# Two helices on a transferase: a guided walk through one binder design

Our target is a glutathione S-transferase-like protein from Impatiens glandulifera, and the sequence shown may be one domain of it. Enzymes of this family typically attach glutathione to small molecules.

Target sequence: MAGLEVVSGRKLLYGSLDSKETMRVFATFFEHEIDFEFINVNIKPEDHRDFLSQIPFGELPVYKEEEGDLIVFGSRAIMRYLSHMYMTTGKEFIYVSPRMQVIVSSWIESEDHWFDPLASKLIEKSKNGLAQTEEEAEAAVAETEKELAKILDVYEDQLKVNDYLAGDKFTTADLTHLPNLYYLMKMKTKRLFEERPRVAAWCAVIMPRPAWAKVVAMVET

Our binder is a 67-residue minibinder, and this is where it starts.

Starting design: RRRRARSEALARRLRPQRPRLAARLRRLERGEDGDEGLTEEEREDAASYVRFILRAIDIYLAYVASQ

The structures here are computed models, and the effects of the mutations come from computation on the interface, not from experiment.

In the starting model, two binder helices lie against the target. On helix 1, binder R6 pairs with target D163, S7 and R13 hydrogen-bond to target R198 and Y164, and L10 and L14 rest on target alanines. On helix 2, binder Y49, F52 and I53 cover a largely nonpolar patch around target M185, A204 and M207. Further along, R55 pairs with target E194, while Y60 and Y63 reach target P197. Each candidate below changes the incumbent, meaning the best design so far.

## Candidate 1: R6E/Y63R

For binding to the target, R6E/Y63R is predicted to be strongly detrimental, so the starting design remains the incumbent. Binder R6, on helix 1, forms a salt bridge with target D163 and a hydrogen bond to the backbone of V161. Binder Y63, near the end of helix 2, sits against target P197 and R198. The model no longer settles on a reliable pose. Charge offers a likely reason: E6 would face the acidic D163, and R63 the basic R198. The pair doesn't tell us which matters more.

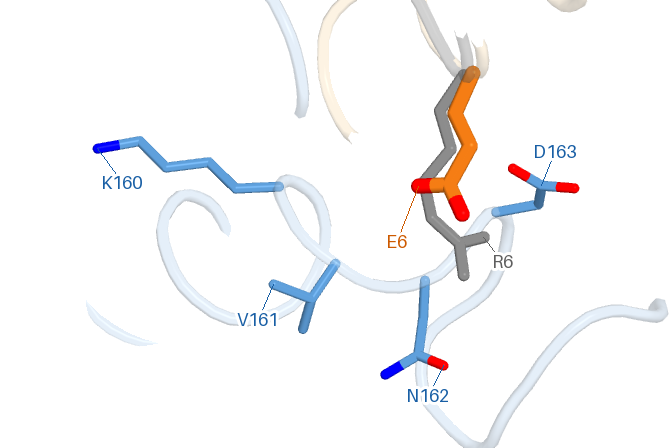
Close-up of R6E laid onto the earlier design's pose, with the old side chain in gray, the new one in orange and target residues K160, V161, N162 and D163 in blue. Only one of the repeated predictions is pictured each time, with dashes for its possible hydrogen bonds; only those that persist from model to model count as bonds in the text.

## Candidate 2: Y49F/I59A

Note re Y49F/I59A: it is predicted to weaken affinity for the target severely, and the incumbent stays. Both positions are on binder helix 2. Y49 touches target Y182, M207 and W212, with hydrogen bonds to W212 and the backbone of M207; I59 lies against target E194. No dependable pose emerges, so there are no new contacts to read. F49 lacks the hydroxyl and A59 is much smaller, so lost polar contact and lost bulk are both plausible causes.

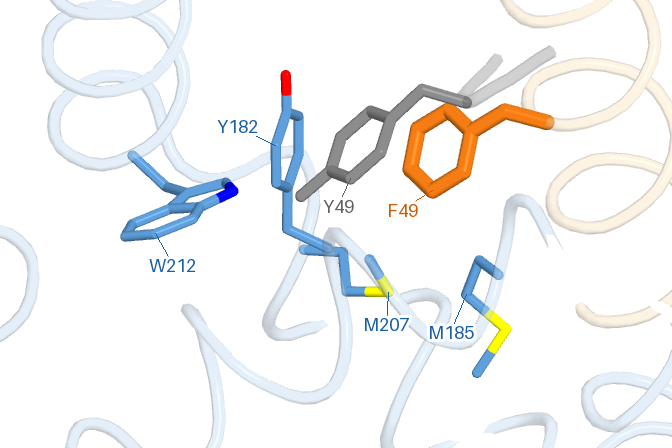
Close-up of Y49F with target residues Y182, M185, M207 and W212.

## Candidate 3: R55H/Y63W

The R55H/Y63W variant's engagement with the target likely fades, and by a large margin; the incumbent holds. This time the pose is readable. Binder H55 still touches target E194 but loses the salt bridge R55 makes there. Binder W63 still covers target P197 and R198 but gives up the hydrogen bond to R198. Over on helix 1, L14 also loses target A201. The loss of polar pairing probably contributes, though the two mutations can't be separated.

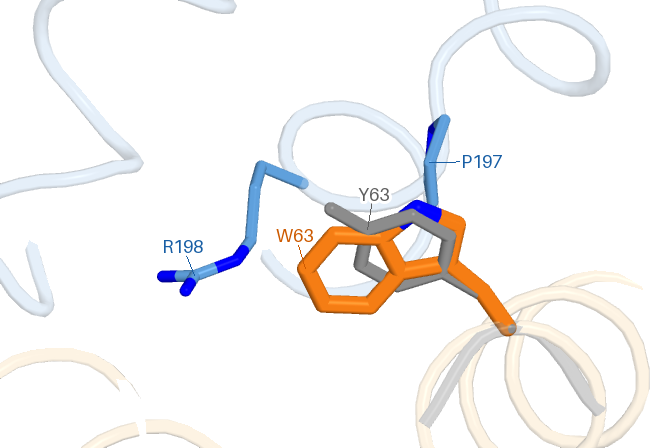
Close-up of Y63W with target residues P197 and R198.

## Candidate 4: D45H/Y60F

If D45H/Y60F is introduced, the predicted verdict for binding is improvement. Both mutations carry forward into a new incumbent. Binder D45, early in helix 2, pairs with target K186 but also sits close to the like-charged E220. H45 gives up that salt bridge, keeps contact with K186, and gains contact and a hydrogen bond with target Y182. Binder F60 keeps P197 and A201 and adds R198. Relief from the acidic E220 may help, but the gain belongs to the pair.

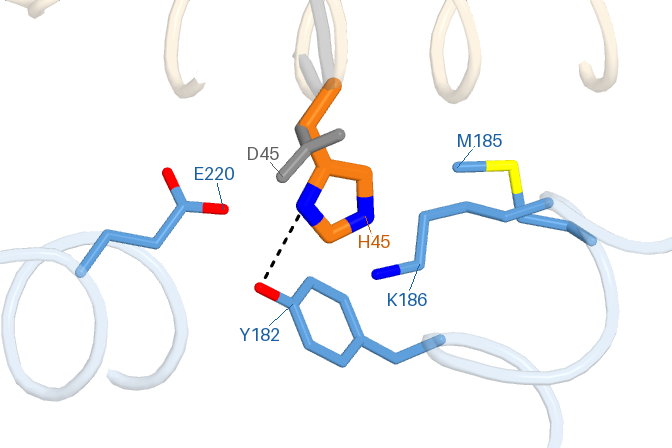
Close-up of D45H with target residues Y182, M185, K186 and E220.

## Candidate 5: S48I/F52L

For binding to the target, S48I/F52L is predicted to be highly detrimental, so the incumbent, with H45 and F60, stays. Binder S48 touches target M185. One helical turn on, binder F52 spans M185, K190, E194, C203 and M207. The model finds no trustworthy pose for the variant. L52 is nonpolar too, but it is smaller and has no aromatic ring, so it may fill this broad site less well. What I48 contributes remains unclear.

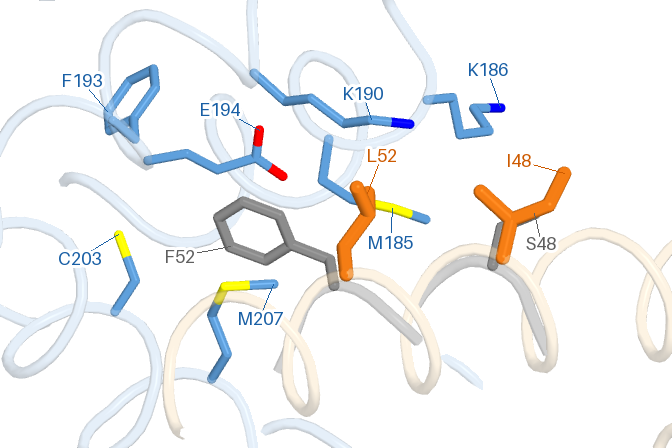
Close-up of F52L and S48I laid onto the earlier design's pose, with target residues M185, K186, K190, F193, E194, C203 and M207.

## Candidate 6: S48F/I57M

Note re S48F/I57M: it is predicted to weaken affinity for the target greatly, and the incumbent stays. Binder F48 does gain something locally, touching target K186 as well as M185. But M57 has only a marginal hold on target A204, where I57 makes proper contact. Helix 1 suffers too: R13 loses its hydrogen bond to target Y164, and L14 loses A201 and A204. Perhaps the bulky F48 shifts the binder, so that a local gain costs contacts elsewhere.

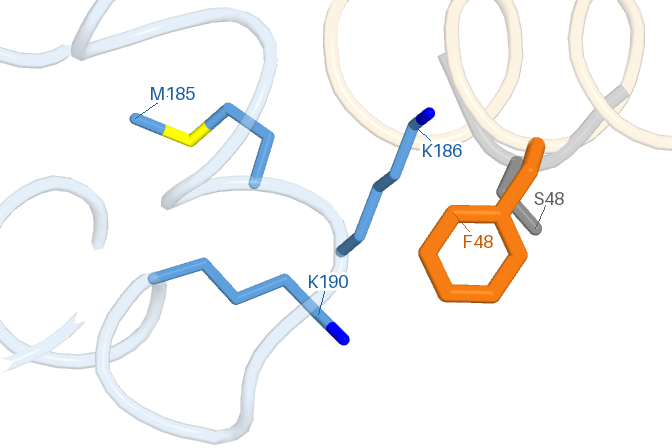
Close-up of S48F with target residues M185, K186 and K190.

## Candidate 7: R13Q/Y63N

The R13Q/Y63N variant's engagement with the target likely fades, again by a lot, and nothing carries forward. In the incumbent, binder R13 on helix 1 hydrogen-bonds to target Y164, and binder Y63 on helix 2 rests on target P197. The variant has no confident placement. N63 is small and polar, a plausible mismatch for a proline. Q13 could still hydrogen-bond in principle, but it is shorter and uncharged. The contacts don't apportion the loss.

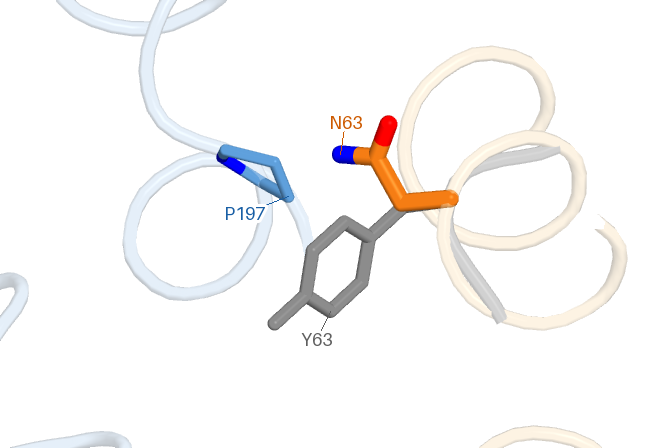
Close-up of Y63N laid onto the earlier design's pose, with target residue P197.

## Candidate 8: A56V/I59R

If A56V/I59R is introduced, the predicted verdict for binding is severe impairment. The incumbent is unchanged. Binder A56 sits on target A200, and binder I59 on target E194, both from helix 2. The variant's pose can't be trusted. V56 is larger than alanine and may crowd a tight spot. R59 is more puzzling, since its charge should suit E194; the contacts don't explain which mutation does the damage.

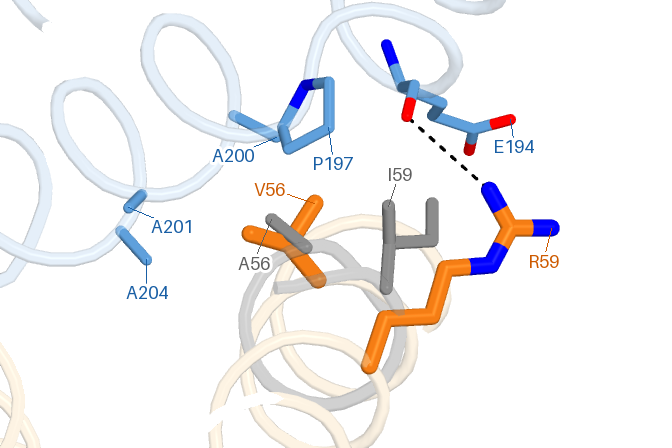
Close-up of A56V and I59R with target residues E194, P197, A200, A201 and A204.

## Candidate 9: Y49F/Y63D

For binding to the target, Y49F/Y63D is predicted to be neutral, so the incumbent stays. Y49F is back, with a different partner and in a different background. Binder F49 keeps target M207 and picks up P208, but loses Y182, M185, W212 and both hydrogen bonds. D63 still touches target P197, and binder I59 now reaches P197 as well. Several contacts go, yet the prediction hardly moves, and the contacts alone don't explain why.

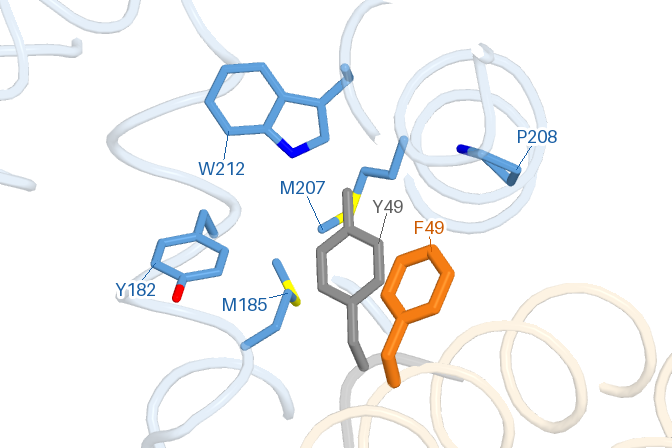
Close-up of Y49F with target residues Y182, M185, M207, P208 and W212.

## Candidate 10: E42Q/S48D

Note re E42Q/S48D: it is predicted to improve affinity for the target. Both mutations join H45 and F60 in the new incumbent. Binder E42, near the start of helix 2, lies against target E220, acid beside acid. Q42 keeps that contact, drops the charge and gains a hydrogen bond to the backbone of E220. Binder D48, meanwhile, has only a faint touch on target M185. Removing the like charge is a sensible explanation, but S48D is never tested alone.

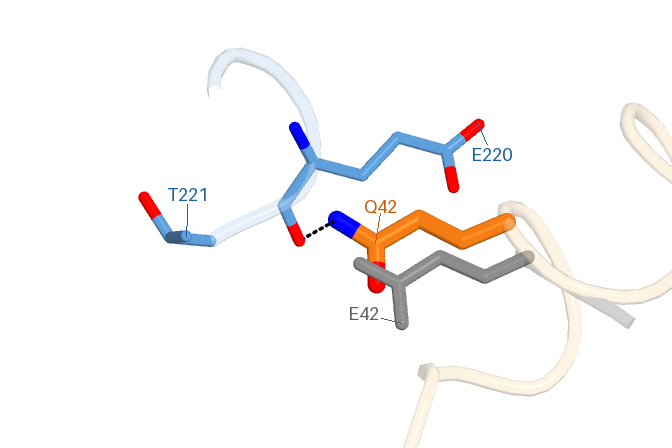
Close-up of E42Q with target residues E220 and T221.

## Candidate 11: S7D/E36L

The S7D/E36L variant's engagement with the target likely remains steady, and the incumbent stays. On helix 1, binder D7 swaps the hydrogen bond to target R198 for a salt bridge, which suits the charges. Binder position 36 is in the loop, at best grazing the target, and L36 makes no lasting contact. Elsewhere, binder R3 comes near the like-charged target K160, and L14 loses V205. Those small costs may offset the new salt bridge.

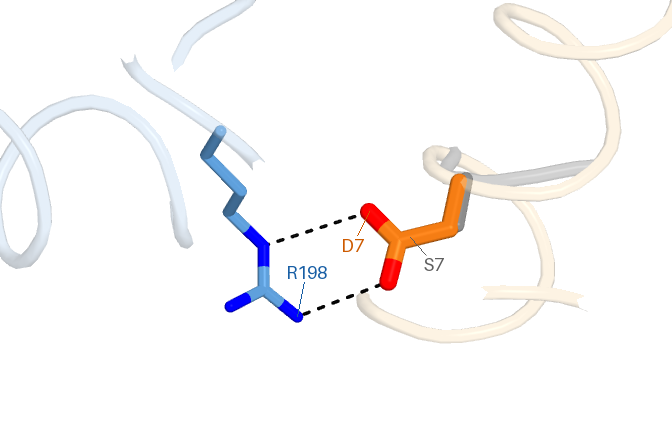
Close-up of S7D with target residue R198.

## Candidate 12: F52W/I53L

If F52W/I53L is introduced, the predicted verdict for binding is impairment, plain but not drastic. The incumbent stays. Binder W52 keeps every target contact of F52 and even adds a hydrogen bond to E194. Binder L53 keeps M207 and P208 but loses A204. Binder L14 also loses A204, and H45 loses its hydrogen bonds to Y182. The larger tryptophan may disturb its neighbours, though L53 could be equally responsible.

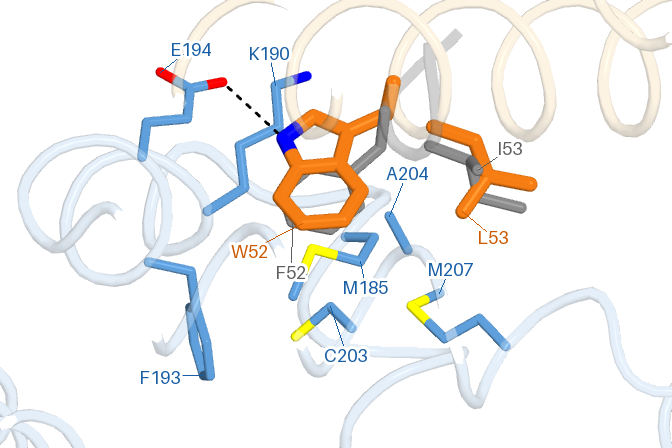
Close-up of F52W and I53L with target residues M185, K190, F193, E194, C203, A204 and M207.

## Candidate 13: E36R/R55K

For binding to the target, E36R/R55K is predicted to be neutral, and the incumbent stays. Binder K55 keeps contact with target E194 and forms a salt bridge there, as its positive charge allows. Binder R36, in the loop, only grazes target A217 and E220. H45 loses its hydrogen bond to the Y182 side chain, which may cancel the benefit.

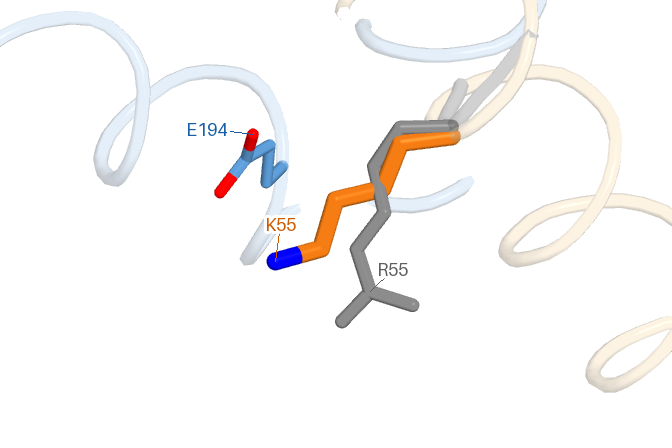
Close-up of R55K with target residue E194.

## Candidate 14: I53R/F60D

Note re I53R/F60D: it is predicted to weaken affinity for the target drastically, so the incumbent stays. Binder I53 covers target A204, M207 and P208, and binder F60 covers P197 and A201. The variant yields no reliable pose. Both mutations bring charge to largely nonpolar surroundings, a likely reason for the loss, although neither is isolated.

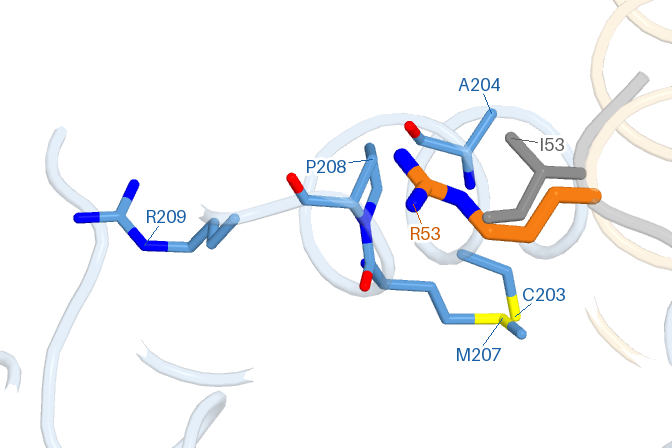
Close-up of I53R laid onto the earlier design's pose, with target residues C203, A204, M207, P208 and R209.

## Candidate 15: L14D/I57Y

The L14D/I57Y variant's engagement with the target likely fades, with a large drop, and the incumbent stays. Binder L14, on helix 1, nestles against target A201, A204 and V205. Binder I57 only skims A204. Once more the model can't place the variant. D14 would set a negative charge among small nonpolar residues, a probable cause; the bulk of Y57 may add to it.

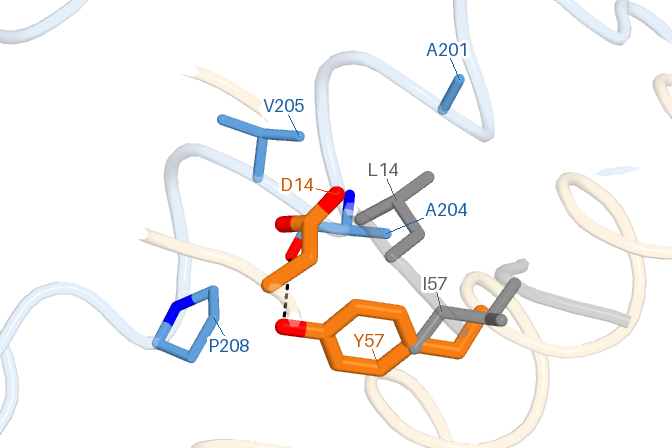
Close-up of L14D and I57Y with target residues A201, A204, V205 and P208.

## Candidate 16: R13V/R55A

If R13V/R55A is introduced, the predicted verdict for binding is severe impairment. The incumbent stays. Binder R13 hydrogen-bonds to target Y164 and touches V205; binder R55 lies along target E194. The variant has no dependable pose. V13 can't make a side-chain hydrogen bond, and A55 is short and uncharged, so both lose useful chemistry. Their shares remain unknown.

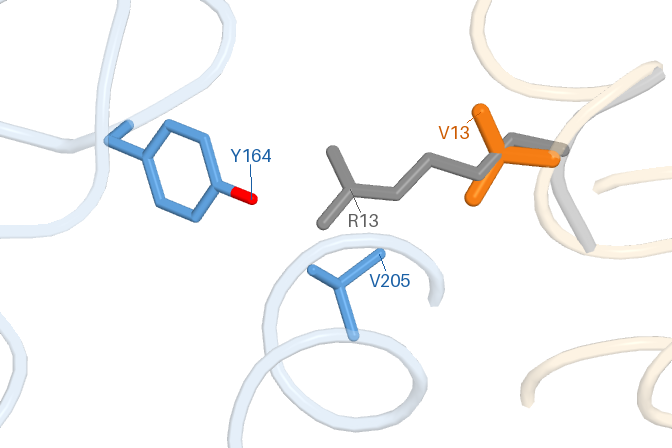
Close-up of R13V with target residues Y164 and V205.

## Where the design ends up

The overall best is the starting design plus D45H/Y60F/E42Q/S48D, predicted to bind better than the start.

Final design: RRRRARSEALARRLRPQRPRLAARLRRLERGEDGDEGLTEEQREHAADYVRFILRAIDIFLAYVASQ

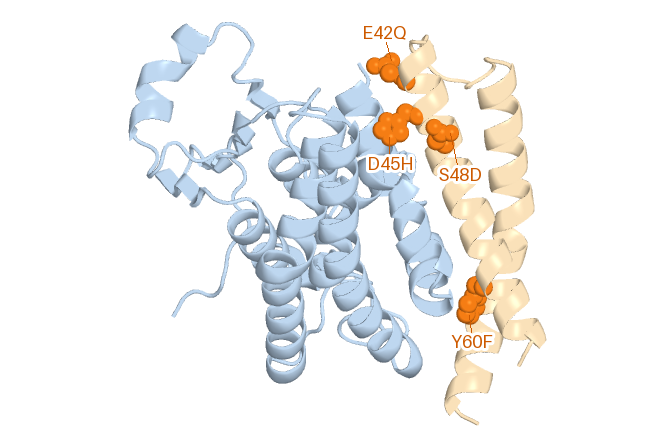
The whole final complex, with the target in pale blue, the binder in pale orange and the side chains that differ from the start as orange spheres.

## What this target wants from a binder

The predictions favor a nonpolar centre. Binder F52 and I53 serve it on helix 2, and L14 on helix 1. Every replacement tried at these positions falls in a losing pair, including the conservative ones. Position 60 suits an aromatic: F60 is in a winning pair, D60 in a losing one. Keep A56 small and I59 nonpolar, with the caution that their partners share the blame.

Around that centre, match the charges. Positive R6 suits target D163. R13 looks valuable beside Y164, since Q and V both appear in strongly losing pairs. At 55, keep a positive side chain for E194: lysine is tolerated, while histidine and alanine sit in losing pairs. Near E220, avoid acids; the predictions favor Q42 and H45. At 7, serine and aspartate both seem to suit R198.

Some positions resist a simple rule. Y49F loses badly in one pair and is neutral in another. At 63, tyrosine is the safe choice, though aspartate is tolerated in one pair. At 48, bulky nonpolar side chains appear only in losing pairs, while aspartate rides along in a winning one. Loop position 36 seems to matter little. Because every candidate carries two mutations, single changes would be the natural next test.